Designing an antibody Fv against a DUF2508 domain-containing protein from Cohnella

A helical surface that mixes charged and hydrophobic side chains poses a double problem. A binder has to cover the nonpolar patches while giving partners to the charges it takes out of water. The site on this Cohnella DUF2508 domain-containing protein was such a surface, with glutamates and arginines set among leucines, valine and tryptophan.

Target sequence: MRWRIKRKLTSVESLESQRLIEDVRRAEQEWSLAEWRFHHALGEDQVDYTIYCLEAAEKKLSMLLRQAKWHWSFKNTQGESRGVE

Starting Fv: VH: EVQLVESGGGLVQPGGSLRLSCAASGFTSRNLQMNWVRQAPGKGLEWVSWINVVEDFIYYADSVKGRFTISRDNAKNSLSLQMNSLRDEDTAVYYCARIITIGGHWVLDVWGQGTTVTVSS VL: DIQMTQSPSSVSASVGDRVTITCRASQGIKNYLAWYQQKPGKAPKFLIYAASTLASGVPSRFSGSGSGTDFTLTISSLQPEDFATYYCLQSYGWLLTFGGGTKVEIK

In silico complex, binder last:
């Protein structure tokens, strides 16, 4: 019972964890690109647009990293209680 | 041009402590992710620790977990590695390295010159 | 943890030789693999990411291939500046793992 529950939960967590990691990487790239676009913006309309894009990219990355931090903490707590490596 | 400079290496006895620093210069990005990577004499590279600048989400290799603490000072644009309970196997050149994301992939694109830590009786 | 097994541990080769280095992952890592070059007394240098994409400024004699668990770095015609140690790095998960390295030496 316990080891089967652990295996099932670990499999689901592994899939969600990998998707979250990939989402974080994409958000990091989006943030870097938004920052580059802001630094190269020409004219008031481009500056205004790129500031909003930069803020959105930063917020998205921050949100994903908070989810990753929570998921990592939850996994480690569950793994610690189950014992053997 | 981005440059990383490590400092704080030296000779220390087993069970001792040492604090490494990495000074970063030549960039304007706030999304700065930094790593420590070490290389024992005549051995290969071993990733040690990573700190994400946005949320301070920190990762450690199992070999150093509980003994090493990575921290960051954004005002000084610097990275630190506090190493406690040092062992002979911690003897290595310690590099700091910047991680960037290209095409959805993490890469260590800029490396410092390294600082040497020797743990010896 | 994902283990990276790199082979051979060393190879002796002459200028102009074709050199092939392999890495095998203990589980599937898609194409989350990079290659680094390190010369004695120097920090590693970034060569390839995404298994096969050359970093800027890397000569076209370097190529990478593979996905899943088996990966290859190839130097099509070895040059004097290519004598170095080569490392693979997996970045599939949060924890990064280097391969053991392959030293390419002059014959």
């Amino acid at each position: 019972m316990r080891w089967r529950i652990k295996r099932k939960l670990t499999s689901v967590e592994s899939l969600e964890s990998q998707r979250l990691i990939e989402d974080v990487r994409r958000a990091e790239q989006e943030w870097s690109l938004a920052e580059w676009r802001f630094h190269h913006a020409l004219g008031e309309d481009q500056v205004d647009y790129t500031i909003y894009c930069l803020e959105a990219a930063e917020k998205k990355l921050s949100m994903l990293l908070r989810q990753a931090k929570w998921h990592w903490s939850f996994k480690n707590t569950q793994g610690e209680s189950r014992g053997v490596e | 041009e981005v440059q990383l400079v490590e400092s704080g290496g030296g000779l220390v006895q087993p069970g001792g402590s040492l604090r490494l620093s990495c000074a970063a210069s030549g960039f304007t990005s706030r999304n700065l992710q930094m790593n420590w990577v070490r290389q024992a004499p005549g051995k290969g590279l071993e990733w040690v620790s990573w700190i994400n600048v946005v949320e301070d989400f920190i990762y450690y290799a199992d070999s150093v977990k509980g003994r090493f603490t990575i921290s960051r000072d954004n005002a000084k644009n610097s990275l630190s590695l506090q190493m406690n309970s040092l062992r002979d196997e911690d003897t290595a050149v310690y590099y700091c390295a910047r991680i960037i994301t290209i095409g959805g992939h993490w890469v260590l694109d800029v490396w410092g010159q390294g600082t040497t830590v020797t743990v010896s009786s | 943890d994902i283990q990276m097994t790199q082979s051979p541990s060393s190879v002796s080769a002459s200028v102009g030789d074709r050199v092939t280095i392999t890495c095998r992952a203990s589980q599937g890592i898609k194409n989350y693999l990079a290659w680094y070059q390190q010369k004695p007394g120097k920090a590693p240098k970034f060569l390839i990411y995404a298994a096969s994409t050359l970093a800027s400024g890397v000569p076209s004699r370097f190529s990478g291939s593979g996905s899943g668990t088996d990966f290859t770095l190839t130097i099509s015609s070895l040059q004097p500046e290519d004598f170095a140690t080569y490392y693979c790095l997996q970045s599939y998960g949060w924890l990064l793992t280097f391969g053991g390295g392959t030293k390419v030496e002059i014959k």

All structures and effects on binding described here came from computation, and none was measured. Numbering is sequential along each chain. Binder residues are labelled heavy or light, and unlabelled residues belong to the target. The starting Fv served as the first lead.

Heavy E55G/T101Y with light Y92S was predicted to bind far more weakly. Heavy E55 had formed a salt bridge with R66, heavy T101 had hydrogen-bonded to E28, and light Y92 had rested against Q18. Glycine could not supply that bridge, but no reliable pose emerged to show what else changed.

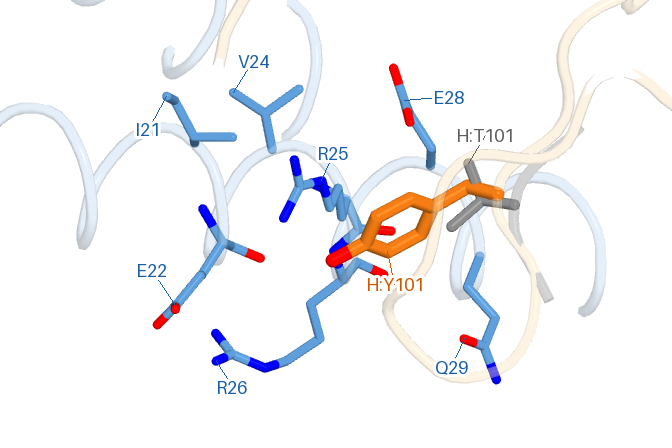
Heavy T101Y overlaid on the lead's pose, with the old side chain gray, the new one orange, and target residues including R25, E28 and Q29 blue. In every panel, a dashed line is a polar contact in that particular model; only those that persist from model to model count as bonds in the text.

Predicted affinity was lower for heavy R30S/N31V. Valine at heavy 31 still lay against W31. Serine at heavy 30 kept the backbone hydrogen bond to E35 and added a side-chain bond, but the salt bridge to E58 was gone, a plausible source of the decline.

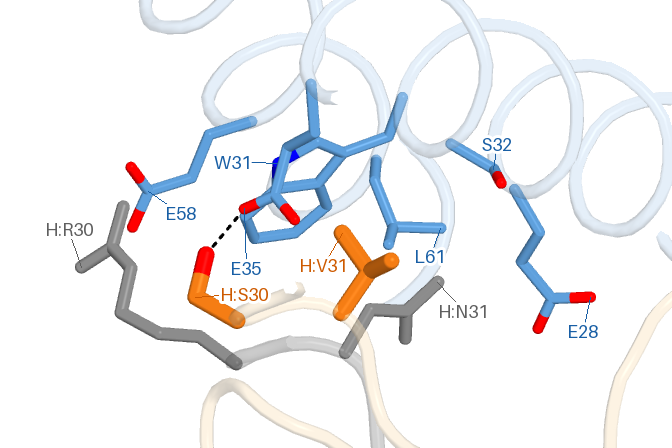
Heavy R30S/N31V beside target W31, E35 and E58.

Heavy T101S with light Y32R was expected to hurt greatly, and the complex could not be modelled with confidence. Both original residues had touched R25, with heavy T101 bonding to E28 and light Y32 to E22. The new arginine may have been repelled by R25.

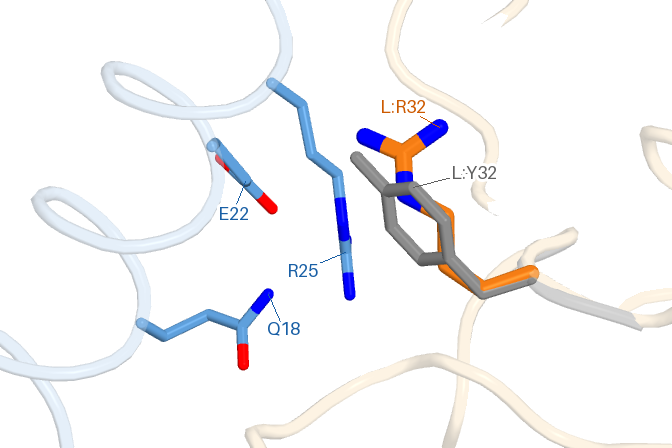
Light Y32R overlaid on the lead's pose near target Q18, E22 and R25.

With heavy R30Y/N52E/T101A, predicted binding was sharply reduced. The mutations removed the charge that paired with E58 and the hydroxyl that bonded to E28, and replaced an asparagine lying against L65. Without a dependable structure, the new contacts were unknown.

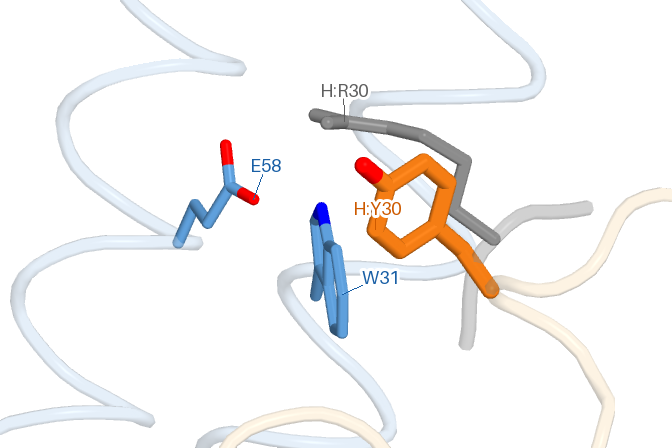
Heavy R30Y overlaid on the lead's pose near target W31 and E58.

Heavy Q33R/V54L with light Y92D was predicted to be very harmful. Heavy Q33 had bonded to E28, heavy V54 had covered W31 and L65, and light Y92 had met Q18 and R25. Arginine near E28 and aspartate near R25 looked complementary in charge, yet no convincing pose resulted.

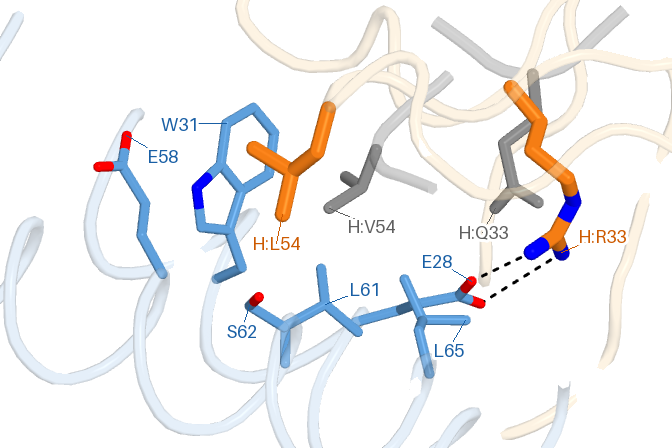
Heavy Q33R/V54L with target E28, W31 and L65.

Heavy R30M/T101N with light Y32W had much lower predicted affinity and an uncertain placement. Methionine kept much of arginine's reach but had no charge for E58, while tryptophan lacked the tyrosine hydroxyl suited to bonding with E22.

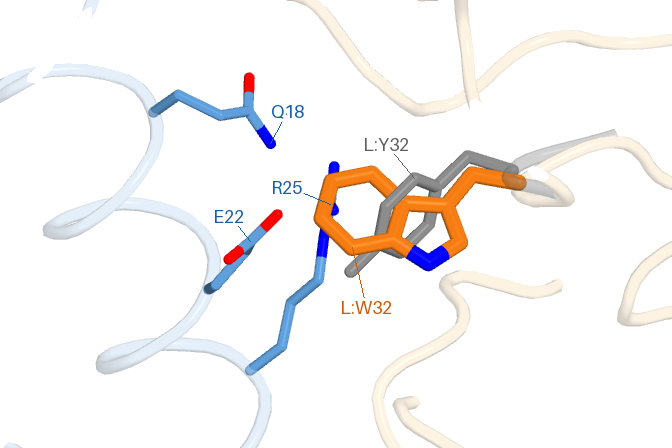
Light Y32W overlaid on the lead's pose near target E22 and R25.

Heavy W106G with light W94V was expected to hurt badly. Heavy W106 had covered I21 and R25 and bonded to E28, and light W94 had lain across I21, V24, A68 and W72. Smaller residues probably left this surface uncovered, though the model was too uncertain to show it.

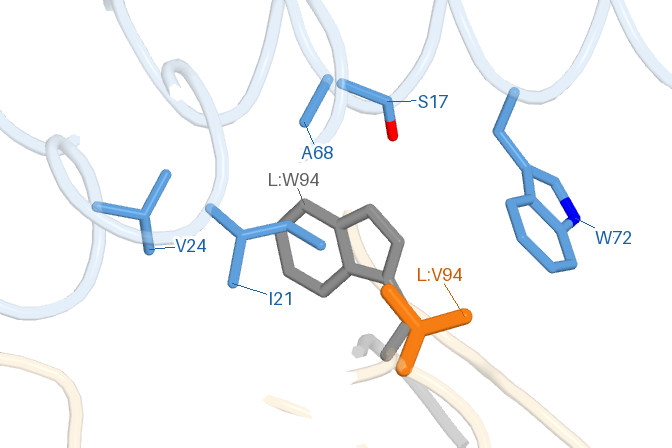
Light W94V overlaid on the lead's pose near target I21, V24, A68 and W72.

For heavy Q33R/W106Y, predicted binding was greatly reduced, with no trustworthy pose. Both original side chains had hydrogen-bonded to E28. Their replacements could also donate hydrogen bonds, suggesting that donor position and shape mattered.

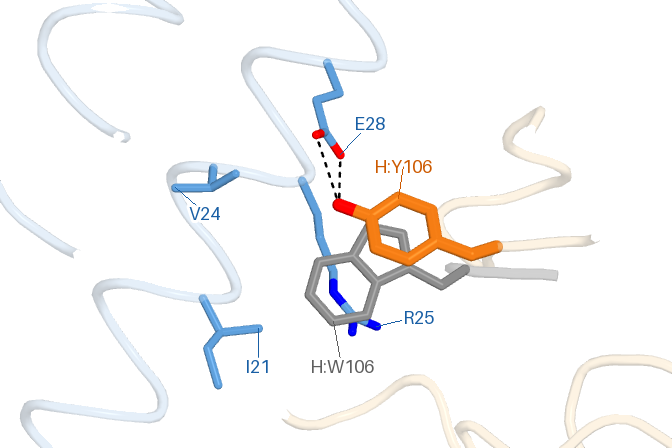
Heavy W106Y among target I21, V24, R25 and E28.

Heavy F57I with light W94R was predicted to bind much more weakly and could not be placed reliably. Heavy F57 had rested on A68 and K69, adjoining the patch under light W94. Losing both rings while bringing a charge toward I21 and V24 probably spoiled the nonpolar fit.

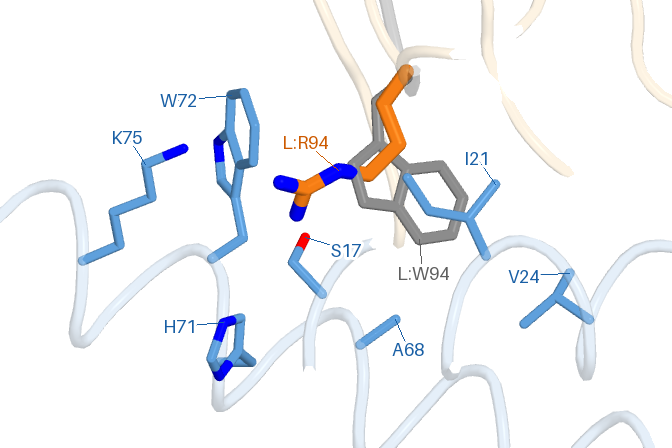
Light W94R overlaid on the lead's pose near target I21, V24, A68 and W72.

Predicted affinity fell steeply for heavy S29K with light K30A. The serine had hydrogen-bonded to E35, and light K30 had paired with E22. Alanine gave up that salt bridge, and no clear pose showed whether the new lysine reached E35.

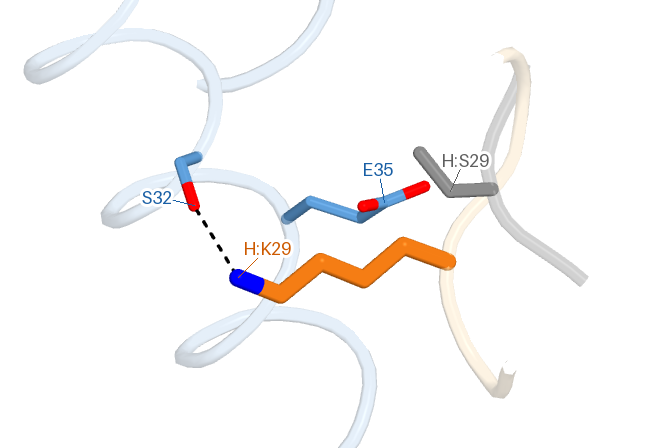
Heavy S29K beside target S32 and E35.

Heavy N31V/N52E/L108M improved predicted binding and became the current lead. Heavy V31 lost the asparagine's contact with W31, and heavy 108 made no lasting target contact before or after. Heavy E52 kept contact with L65 and also pressed against E28, despite their like charges. Nearby, the heavy T28 backbone gained a bond to H39, and heavy S29 exchanged its E35 hydrogen bond for packing against E35 and H39. Light Y32 stopped packing against R25. A resettled first heavy loop may have helped, but the contacts did not clearly explain the gain.

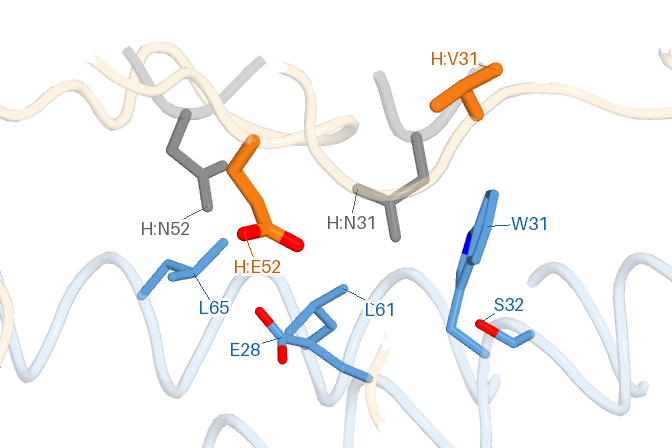
Heavy N31V/N52E with target E28, W31 and L65.

On this new lead, heavy R30K/G104Y with light W94E was predicted to be very harmful and gave no credible pose. Heavy R30 had bridged to E35 and E58, which lysine might not manage. Tyrosine may have distorted the backbone bond from heavy G104 to Q29, and glutamate seemed ill suited to the nonpolar patch under light W94.

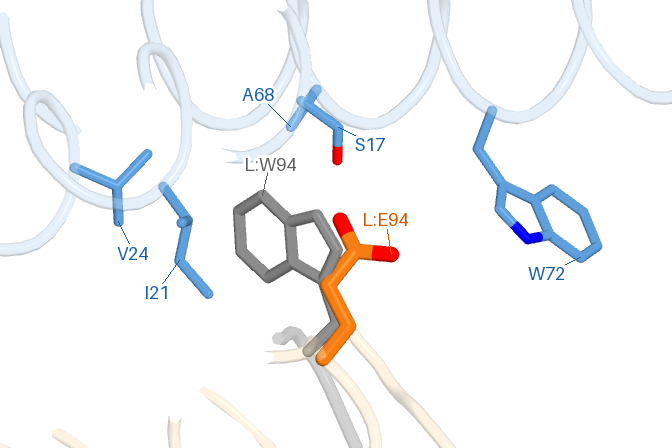
Light W94E overlaid on the lead's pose near target S17, I21, V24 and A68.

Heavy S29I/W106Q was predicted to bind far more weakly. The isoleucine lost the serine's contacts with E35 and H39. The glutamine touched and hydrogen-bonded to R25 but abandoned I21 and E28. The binder shifted, and a new salt bridge from heavy E52 to R25 apparently did not compensate.

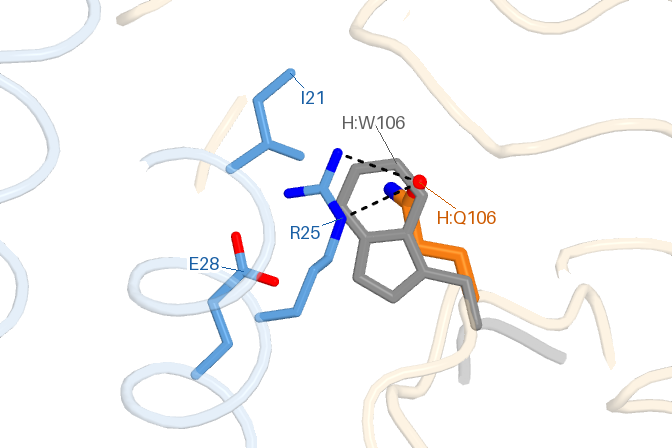
Heavy W106Q beside target I21, R25 and E28.

Predicted affinity was also much lower for heavy R30N/T101N with light S91R. Heavy N30 only grazed E35, losing the salt bridges and the packing against W31. Heavy N101 still bonded to E28, and light R91 kept its backbone bond to R25. The clearest loss was thus at heavy 30, although added positive charge near R25 may have contributed.

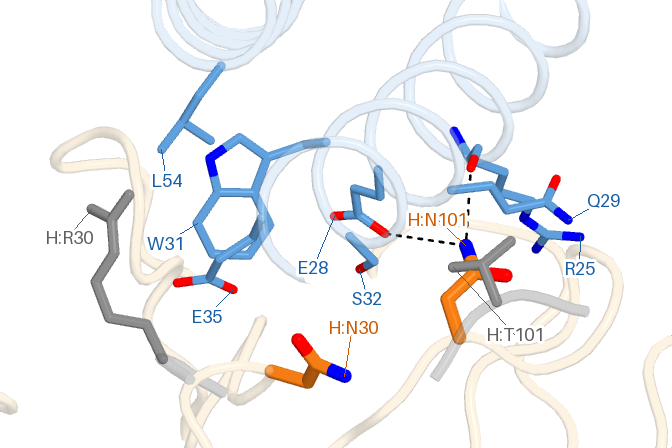
Heavy R30N/T101N with target R25, E28, W31 and E35.

Heavy T28Q/T101N with light Y32D reduced predicted binding. In a shifted pose, heavy Q28 lost the bond to H39, light D32 lost the bond to E22, and heavy N101 met S32 instead of R25, E28 and Q29. Repulsion between the aspartate and E22 may have encouraged the move.

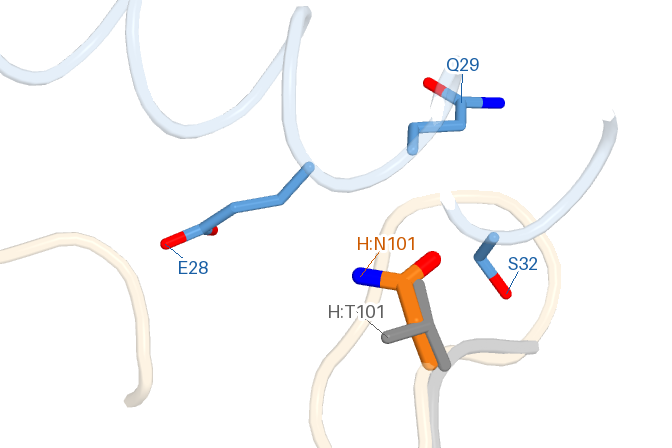
Heavy T101N near target E28, Q29 and S32, with the old binder overlaid on the new pose.

Heavy E55L with light W94E was expected to hurt severely, and its pose remained unresolved. Leucine could not reproduce the bonds from heavy E55 to S62 and R66, while glutamate replaced a ring covering I21, V24 and A68. Each mutation appeared to put the wrong polarity at its site.

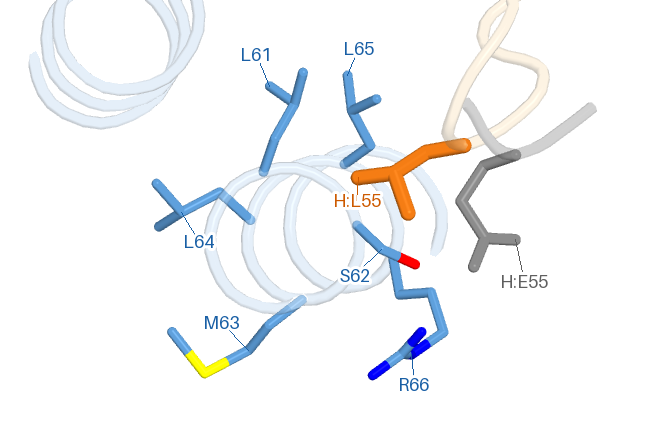
Heavy E55L overlaid on the lead's pose near target S62, L65 and R66.

With heavy L32R/V54R and light W94V, predicted binding was greatly reduced and no firm pose emerged. Heavy L32 had lain against E28 and W31, and heavy V54 against E58, L61 and S62. Despite the nearby glutamates, arginines may have been too bulky, and light 94 again lost its ring.

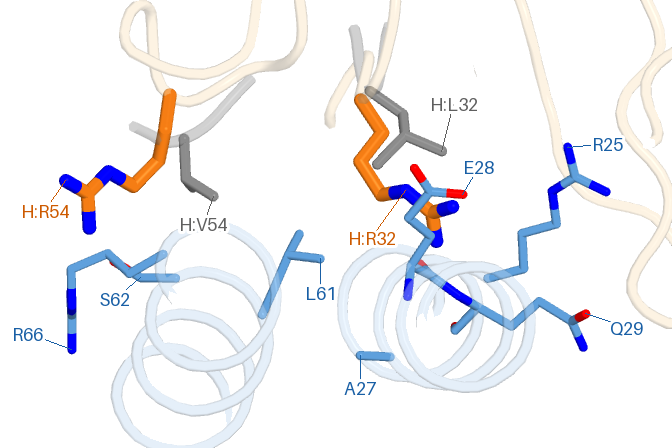
Heavy L32R/V54R overlaid on the lead's pose near target E28, L61 and S62.

Heavy V54L with light S91D was predicted to bind more tightly and became the current lead. Light D91 kept the backbone bond to R25 and added a salt bridge to it, while heavy L54 touched E58 and L61 but no longer S62. Backbone hydrogen bonds formed from heavy E55 to K69 and heavy G104 to R25, and were lost from heavy D56 to K69 and light Y92 to Q18. Heavy W106 also left I21. The new charge pair was a plausible cause of the gain, but neither mutation was tested alone.

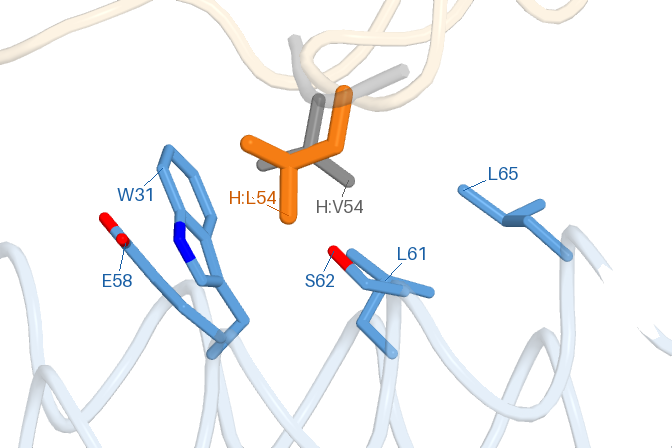
Heavy V54L among target W31, E58, L61, S62 and L65.

The best design overall carried heavy N31V/N52E/V54L/L108M and light S91D. Its predicted affinity was far higher than that of the starting Fv, and its interface was modelled with moderate confidence.

Final Fv: VH: EVQLVESGGGLVQPGGSLRLSCAASGFTSRVLQMNWVRQAPGKGLEWVSWIEVLEDFIYYADSVKGRFTISRDNAKNSLSLQMNSLRDEDTAVYYCARIITIGGHWVMDVWGQGTTVTVSS VL: DIQMTQSPSSVSASVGDRVTITCRASQGIKNYLAWYQQKPGKAPKFLIYAASTLASGVPSRFSGSGSGTDFTLTISSLQPEDFATYYCLQDYGWLLTFGGGTKVEIK

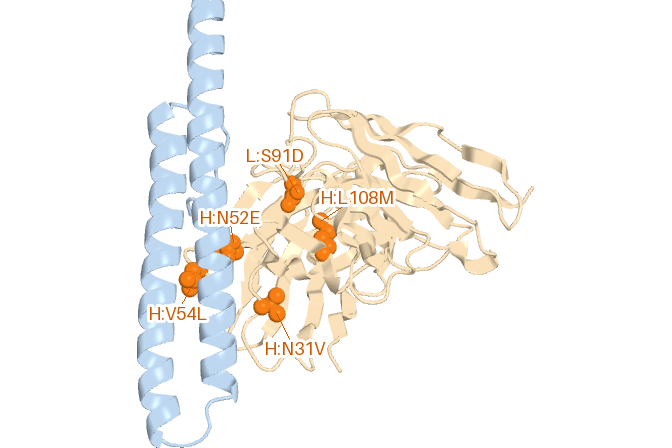
The whole final complex, with the target pale blue, the binder pale orange, and side chains that differ from the start as orange spheres.

The predictions favored a binder that answered the target's charges: arginine at heavy 30 for E35 and E58, glutamate at heavy 55 for R66, lysine at light 30 for E22, and aspartate at light 91 for R25. Around E28 they favored the hydrogen-bond donors heavy Q33, heavy T101 and heavy W106. Nonpolar cover came from light W94 over I21, V24 and A68, heavy F57 over L65 and A68, heavy L32 against W31, and heavy L54 against L61.

They disfavored designs that removed those salt bridges, shrank the interface tryptophans, or put a charge at light 94, and a nearby target glutamate was not enough to justify a new arginine. Because every mutation came in a group, these preferences remained inferences. Heavy N31V, heavy N52E and heavy V54L each appeared in both a losing and a winning design, so a poor combination did not rule out its individual parts.